# A nanobody against DNA polymerase III subunit alpha

The starting design is a 121-residue nanobody that sits against a largely helical stretch of DNA polymerase III subunit alpha from Gammaproteobacteria, the catalytic subunit of the replicative polymerase.

Target sequence: MSTEDYLVKRAKEGLEERLAFLFPDEEERVKRRPEYDERLETELQVINQMGFPGYFLIVMEFIQWSKDNGVPVGPGRGSGAGSLVAYALKITGPRSAGI

Starting nanobody: DVQLQESGGGSVQAGGSLTLSCTASGLSDSFNPFGWYRQAPGKERELIATIATERFIKYKDSVQGRFIITRDNTGDNTKSTVTLQMNRLKPEDTAVYYCNTLDLLTFKRTWGQGTRVTVSS

Structure prediction before any mutation:
Amino acid sequence: MSTEDYLVKRAKEGLEERLAFLFPDEEERVKRRPEYDERLETELQVINQMGFPGYFLIVMEFIQWSKDNGVPVGPGRGSGAGSLVAYALKITGPRSAGI
Amino acid sequence: DVQLQESGGGSVQAGGSLTLSCTASGLSDSFNPFGWYRQAPGKERELIATIATERFIKYKDSVQGRFIITRDNTGDNTKSTVTLQMNRLKPEDTAVYYCNTLDLLTFKRTWGQGTRVTVSS
């Protein structure tokens, strides 16, 4: 499995789990899903087009390790939405939709 | 805010070389990858080279072996210089060249103003 395909697979699986937590009500989840799917696909296309899915995964693992060990990582820039792929991979905490 | 400034464009005869430079400031960290894009007259903008680190570099097939992308992050995390060395230039390389960076955490893209390269026969 290519690194590109692996990232897509992990991100889509993670988004499914995140949507179930964000929107426990199935009717609301179905209503909101298209906007999340579209944004996820857009972000994945940029990462894969630029040719750095492996690099993205390494950086996300470093950020996750830092969080698990109480080491600060980067400033929390803005109060709005961050990368949806990062959220889907469970690197960032609960995220309200900034779509 | 991230700011990008391209330089180094100009006119050169086929077979010649040019070096493009992209000076970045206001970076949130050193993780932000960079790309060089180009847009020829009447064509869509195309990605031709990317660099995150020296271990994560990719080239479009049409420039592989002729173009070399490098990145210098010496000193301050908020600054970077990305260089595109263009060798054995062809008339088909004539385009406006754009530097781009992506913030991996916010997914915000920043573009430079572009620098024009003309390769004559």

Numbering runs sequentially along each chain rather than by an antibody scheme. All structures and effects described here are computed, not measured.

The binder's CDR1 lays F31 on target V59 and F62, with a backbone hydrogen bond to target Y55, and rests P33 on target F52. In CDR2, A52 and F56 lean on target Y55, while T50 hydrogen-bonds to the backbone of target M50. Framework L47 covers target Q49 and M50. CDR3 spreads L102, L104, L105 and F107 over a mostly nonpolar surface from target E43 to I63. Every replacement is in the binder and is made on the running best.

## The three loops and the helical face

The first step is F31E + L102I. Binder F31 lies on target V59 and F62, and binder L102 on target M50. The predicted effect is detrimental. The glutamate keeps the backbone bond to target Y55 and forms a salt bridge with target R77, but leaves the hydrophobic patch. The isoleucine touches target V46 and M50, while binder L104 loses target Y55 and F56. An ion pair may be poor payment for lost nonpolar burial, though either replacement could be responsible.

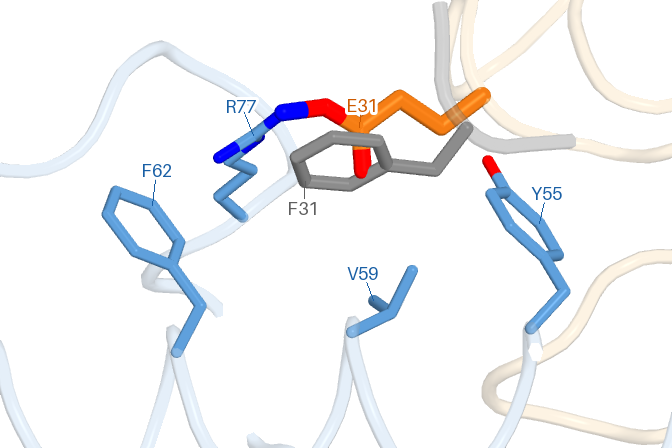
F31E with target Y55, V59, F62 and R77; in the close-ups the old side chain is gray, the new one orange and target residues blue. Here and below, any dashes link polar atoms that lie close in one sampled model; the text counts only contacts that most of the models share.

Next comes A52L + L102K, where the alanine rests on target Y55 and the leucine on target M50. With these introduced, predicted affinity falls sharply, and no reliable placement of the binder emerges. Extra bulk against the tyrosine and a charge beside the methionine are both plausible causes.

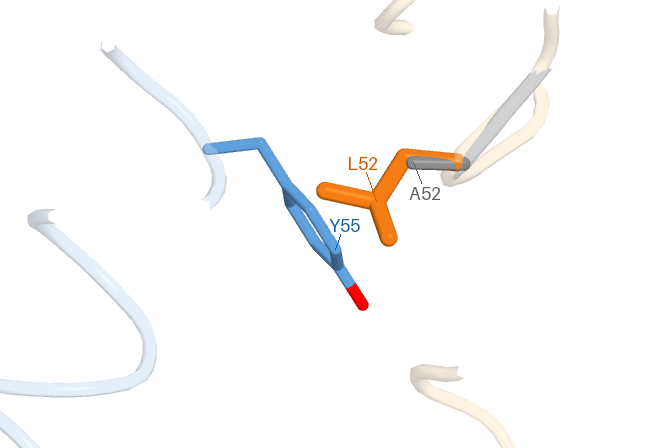
A52L beside target Y55, with the variant laid onto the earlier design's pose.

T53K + F107H changes a CDR2 threonine that grazes target Y55 and a CDR3 phenylalanine that covers target E43, V46 and I47. The modelled complex is much less stable, and its geometry is uncertain. Histidine may be too polar for the valine and isoleucine, but the added lysine could matter as much.

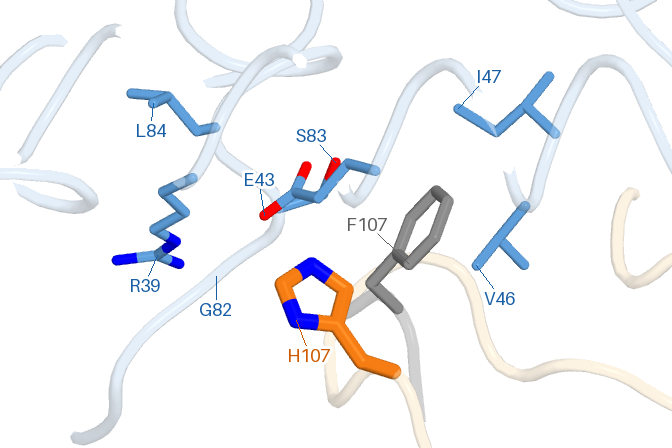
F107H among target E43, V46, I47 and S83.

In G35W + T106N, both original residues are marginal contacts: the glycine with target M50, the threonine with target G82 and S83. The variant is predicted to underperform the running best by a wide margin, with no dependable binding mode. Tryptophan may not fit where there was no side chain, although the pair does not isolate that effect.

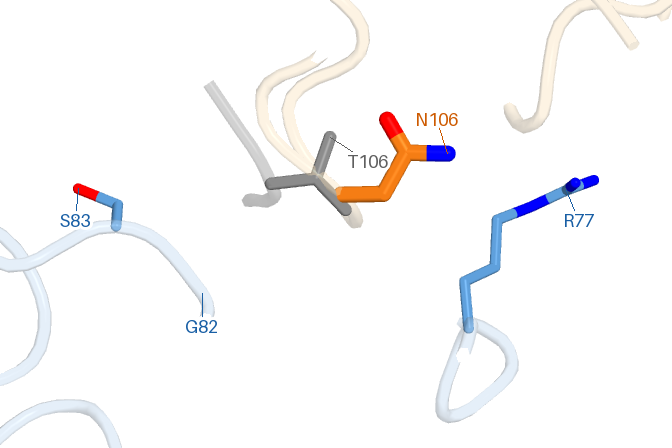
T106N near target R77, G82 and S83, with the variant laid onto the earlier design's pose.

S30V + T106Y alters a serine that brushes target Y55 and that same threonine beside target G82 and S83. The computed effect is inconsequential. The valine finds no steady partner, while the tyrosine rests on target R77. Binder L102 gains target V46, but binder L105 loses its backbone bond to target S83, and binder L47 and F56 each shed a contact. The gains and losses may simply cancel.

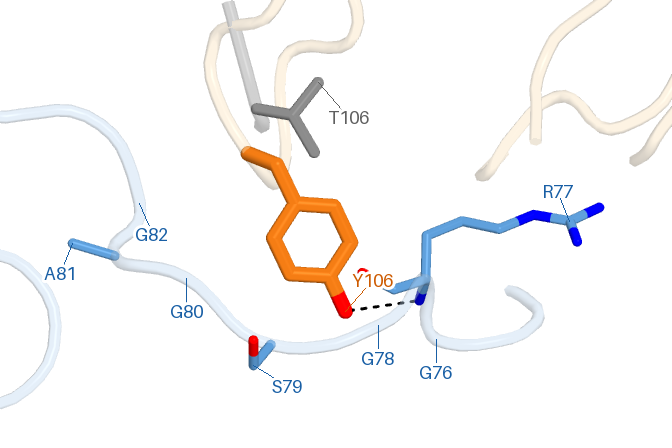
T106Y beside the target loop from G76 to G82, including R77.

F34M + L102F changes two residues facing target M50, the phenylalanine only lightly and the leucine more firmly. Predicted affinity falls, and the binder's position becomes uncertain. Both new residues are hydrophobic, so shape seems a likelier problem than polarity, at either site.

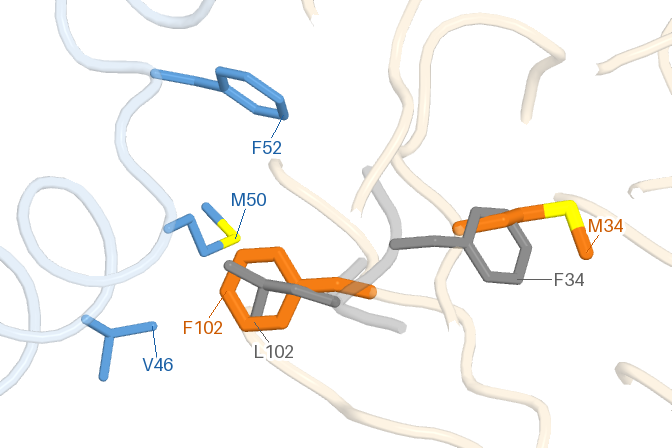
L102F and F34M with target V46, M50 and F52.

G35D + A52I returns to the glycine near target M50 and the alanine on target Y55. Following this pair, the complex is predicted to be far less stable and has no trustworthy arrangement. A carboxylate near a nonpolar surface could be costly, as could a branched side chain in a space sized for a methyl group.

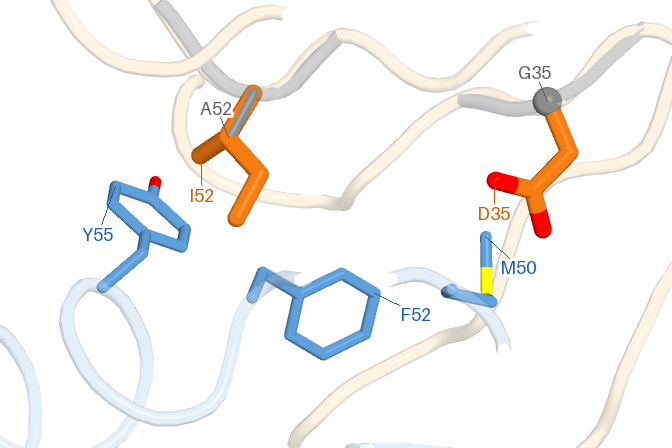
A52I and G35D near target M50, F52 and Y55, with the variant laid onto the earlier design's pose.

## CDR3 and its CDR1 neighbours

F107W enlarges the ring that lies on target E43, V46 and I47. In the prediction it matches the running best. The indole keeps target E43 and I47, gives up V46 and reaches target F56 and S83, while binder F56, L102 and L104 each lose a contact. The site apparently has room for a bigger hydrophobe, with no net return.

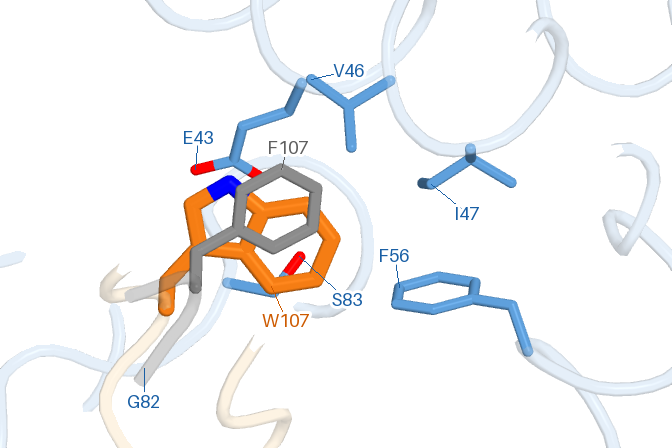
F107W with target E43, V46, I47, F56 and S83.

L102M, on its own, replaces the leucine on target M50 with a longer, unbranched chain. The prediction is unfavorable, and there is no settled pose from which to read contacts. Since even this mild replacement costs something, leucine's particular shape probably matters. That would fit the losses in the earlier pairs containing isoleucine, lysine or phenylalanine here.

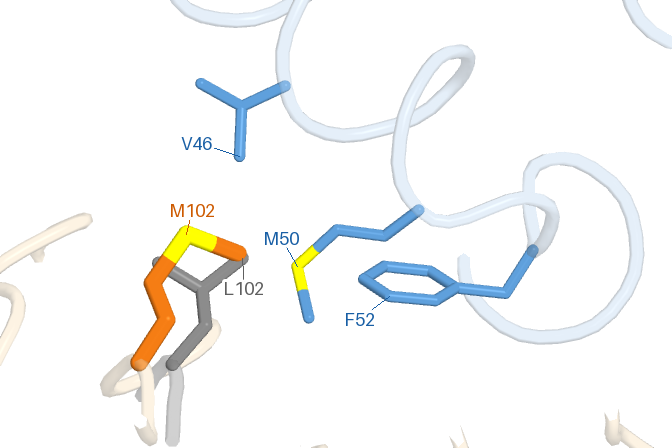
L102M with target V46, M50 and F52.

D29H + F107M combines a CDR1 aspartate that has no steady partner with the phenylalanine on target E43, V46 and I47. With both introduced, predicted affinity rises, and this becomes the running best. The histidine has no steady partner either, while the methionine lies on target E43, I47 and S83.

CDR1 also settles differently: binder S28 meets target P75, F31 gains target V73, and P33 gains target Y55. Binder F31 loses its backbone bond to target Y55, L47 leaves target M50, and F56 leaves target I58. A flexible methionine or the loss of a charge from CDR1 might allow this reseating, but neither replacement can be credited alone.

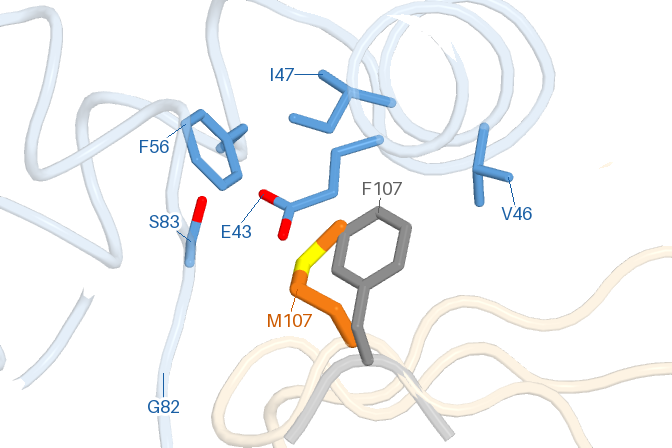
F107M with target E43, V46, I47, F56 and S83.

On this new background comes A52L + T106S. The alanine now contacts both target F52 and Y55, and the threonine just reaches target A81. The modelled complex is far less stable, with no clear docking arrangement. Suspicion falls on the leucine, since serine merely removes a methyl group from a marginal contact.

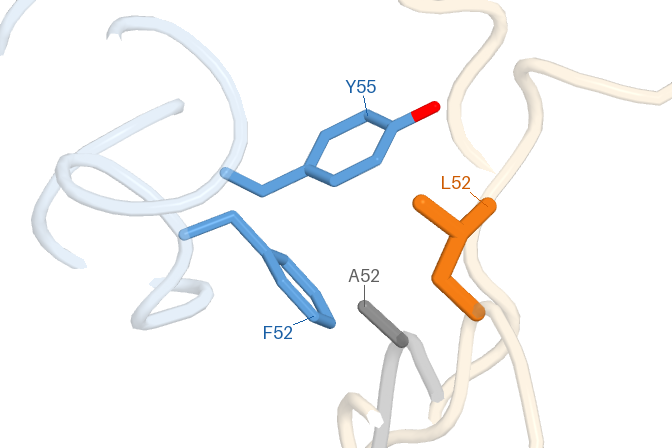
A52L with target F52 and Y55.

S28M + N100F replaces the serine on target P75 and the CDR3 asparagine on target M50. The variant is predicted to underperform the running best. The methionine only skims the proline, while the phenylalanine keeps the contact with target M50. Binder H29 gains target V73 and G74, and F31 regains its backbone bond, but F31 leaves target F62, and binder P33 and L104 both leave target Y55. Weaker packing on those aromatics may outweigh the gains.

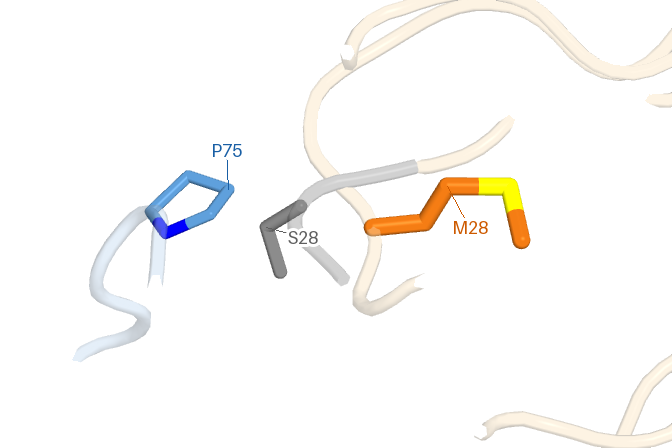
S28M beside target P75.

N32R changes a CDR1 asparagine with no consistent target contact. The computed effect is detrimental. The arginine finds no partner either. Binder F31 loses target V73 and framework Y37 loses a hydrogen bond to target Q49, although binder F56 picks up target I58 and M107 picks up target V46. The cost looks indirect, perhaps arising through the shape of the loop.

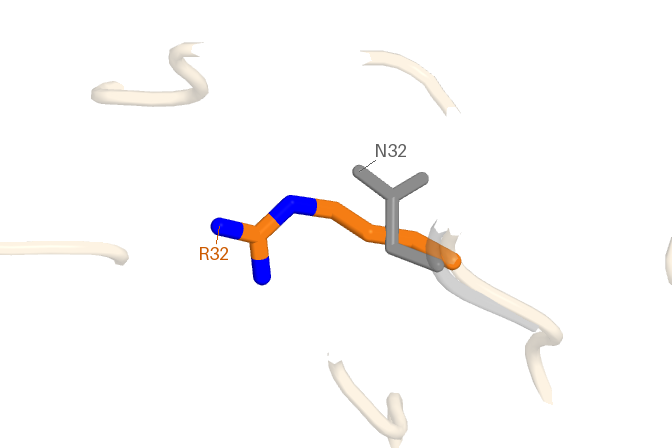
N32R, with no target residue close enough to be drawn.

T106S now trims the threonine near target A81 without a companion replacement. Predicted affinity holds steady. The serine brushes target R77, A81 and G82, and binder F31 lets go of target V73. This position seems peripheral, consistent with the neutral pair containing tyrosine, and the earlier loss with A52L + T106S points more firmly to the leucine.

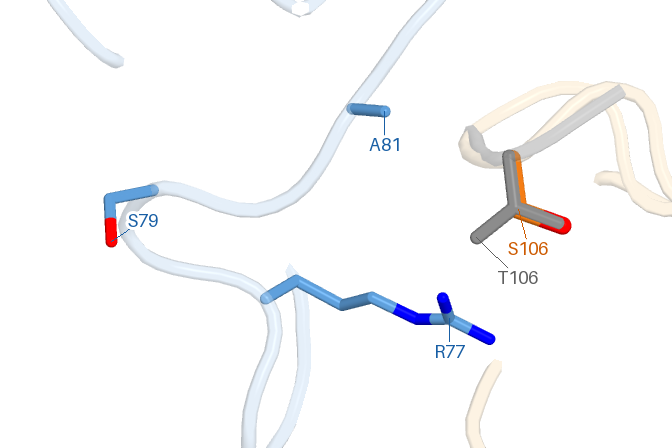
T106S near target R77, S79 and A81.

S30D puts a charge on a residue that only grazes target Y55. The complex is predicted to be about equally stable. The aspartate makes the same faint contact, suggesting that this side chain is mostly exposed to solvent, which would also explain why valine was tolerated. The running best remains D29H + F107M.

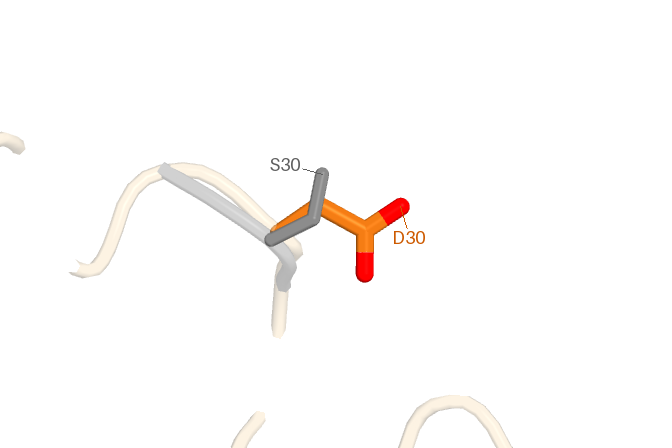
S30D, with no target residue close enough to be drawn.

## CDR2 against target F52 and Y55

A52L is tried alone, replacing the methyl group that sits against target F52 and Y55. It is predicted to fall far below the running best, and the binder cannot be placed reliably. The leucine is therefore sufficient for a large loss. Most likely CDR2 lies too close to the two rings to admit a larger side chain, which also fits the pair containing isoleucine.

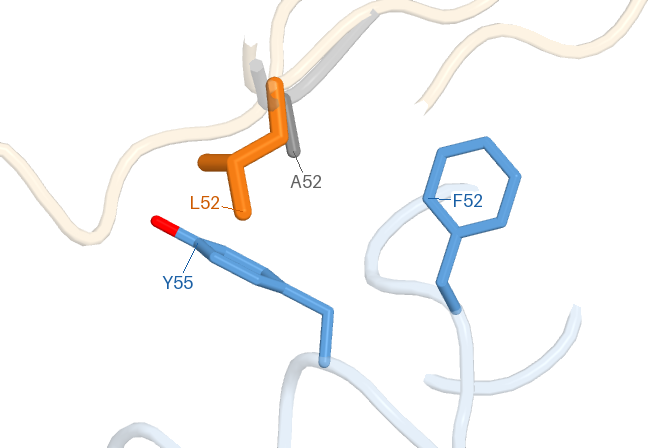
A52L near target F52 and Y55, with the variant laid onto the earlier design's pose.

F56W + L102I changes the binder phenylalanine on target F52 and Y55 and the leucine that now rests on target V46. The predicted effect is strongly detrimental. Yet the tryptophan keeps both partners and adds target G54, and the isoleucine touches target V46 and M50. Binder P33 trades target Y55 for M50, and F31 recovers its backbone bond. These contacts do not explain the loss, although every variant altering L102 has fared worse.

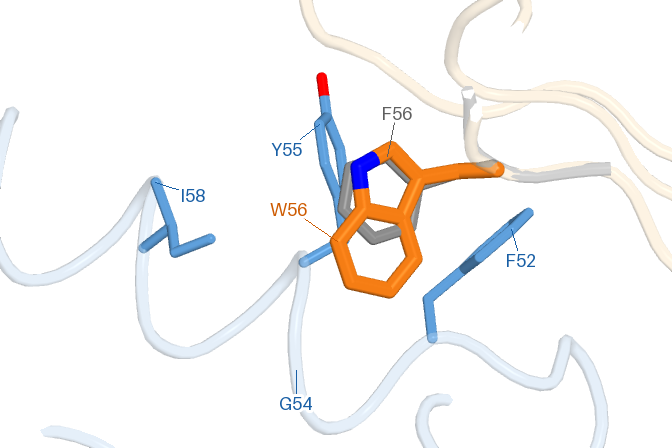
F56W with target F52, G54, Y55 and I58.

T50A shortens the CDR2 threonine that lies against target M50 and F52. With it introduced, predicted affinity rises, and the variant becomes the running best. The alanine retains only target F52, but binder P33 and L47 now contact target M50, and binder K58 hydrogen-bonds to the backbone of target N48. Removing the threonine's branches probably lets the surrounding residues close in around the methionine.

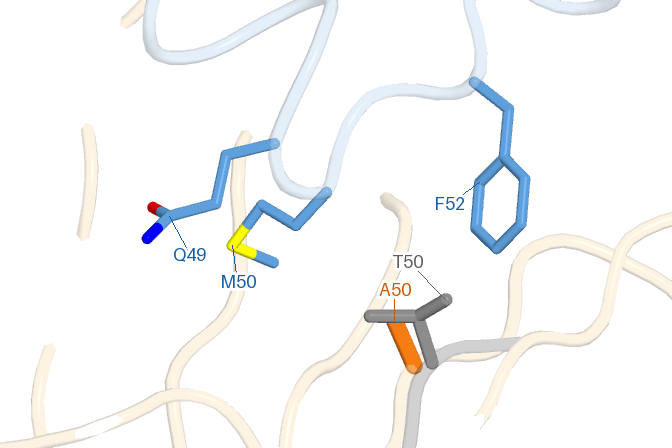
T50A with target Q49, M50 and F52.

A52L is then made alongside the new A50, with the original alanine still against target F52 and Y55. The modelled complex is much less stable and again lacks a credible pose. Shrinking binder position 50 apparently does not make room for leucine at 52.

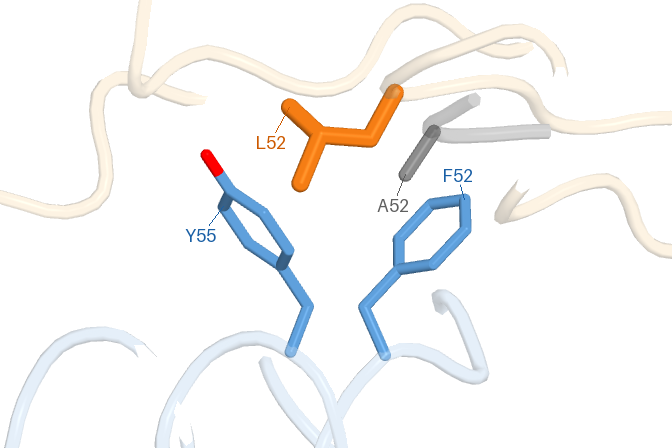
A52L with target F52 and Y55.

## The resulting interface

The best design overall carries D29H + T50A + F107M. It is predicted to bind far better than the start, with moderate confidence in the modelled interface.

Final nanobody: DVQLQESGGGSVQAGGSLTLSCTASGLSHSFNPFGWYRQAPGKERELIAAIATERFIKYKDSVQGRFIITRDNTGDNTKSTVTLQMNRLKPEDTAVYYCNTLDLLTMKRTWGQGTRVTVSS

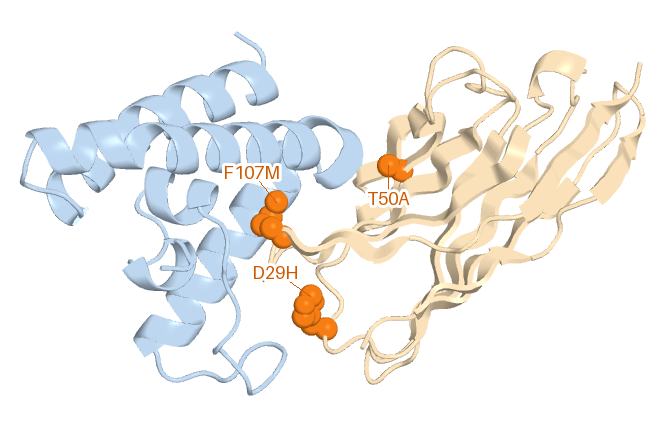
The whole final complex, with the target pale blue, the binder pale orange and side chains that differ from the start as orange spheres.

The predictions favor a close, mostly nonpolar fit around target M50, F52 and Y55. Binder positions 50 and 52 do best as alanine, with P33, L47 and F56 packing around them. Nearby, binder Y37 hydrogen-bonds to target Q49, and K58 to the backbone of target N48 and Q49. Binder F31 supplies an aromatic ring to the patch formed by target V59, F62, I63 and V73.

In CDR3, the predictions favor keeping leucine at 102 against target V46. Binder L104 and L105, never varied, cover target Y55, F56 and I63. Position 107 suits a sizeable hydrophobe beside target E43 and I47: phenylalanine and tryptophan are comparable, and methionine belongs to the best design, though it was only introduced together with D29H.

Binder positions 30 and 106 offer some latitude but no predicted gain. The clearest things to avoid are extra bulk at 52, replacing L102, and arginine at 32. Glutamate at 31 and large or charged residues at 35 also look unfavorable, though only on the evidence of paired replacements.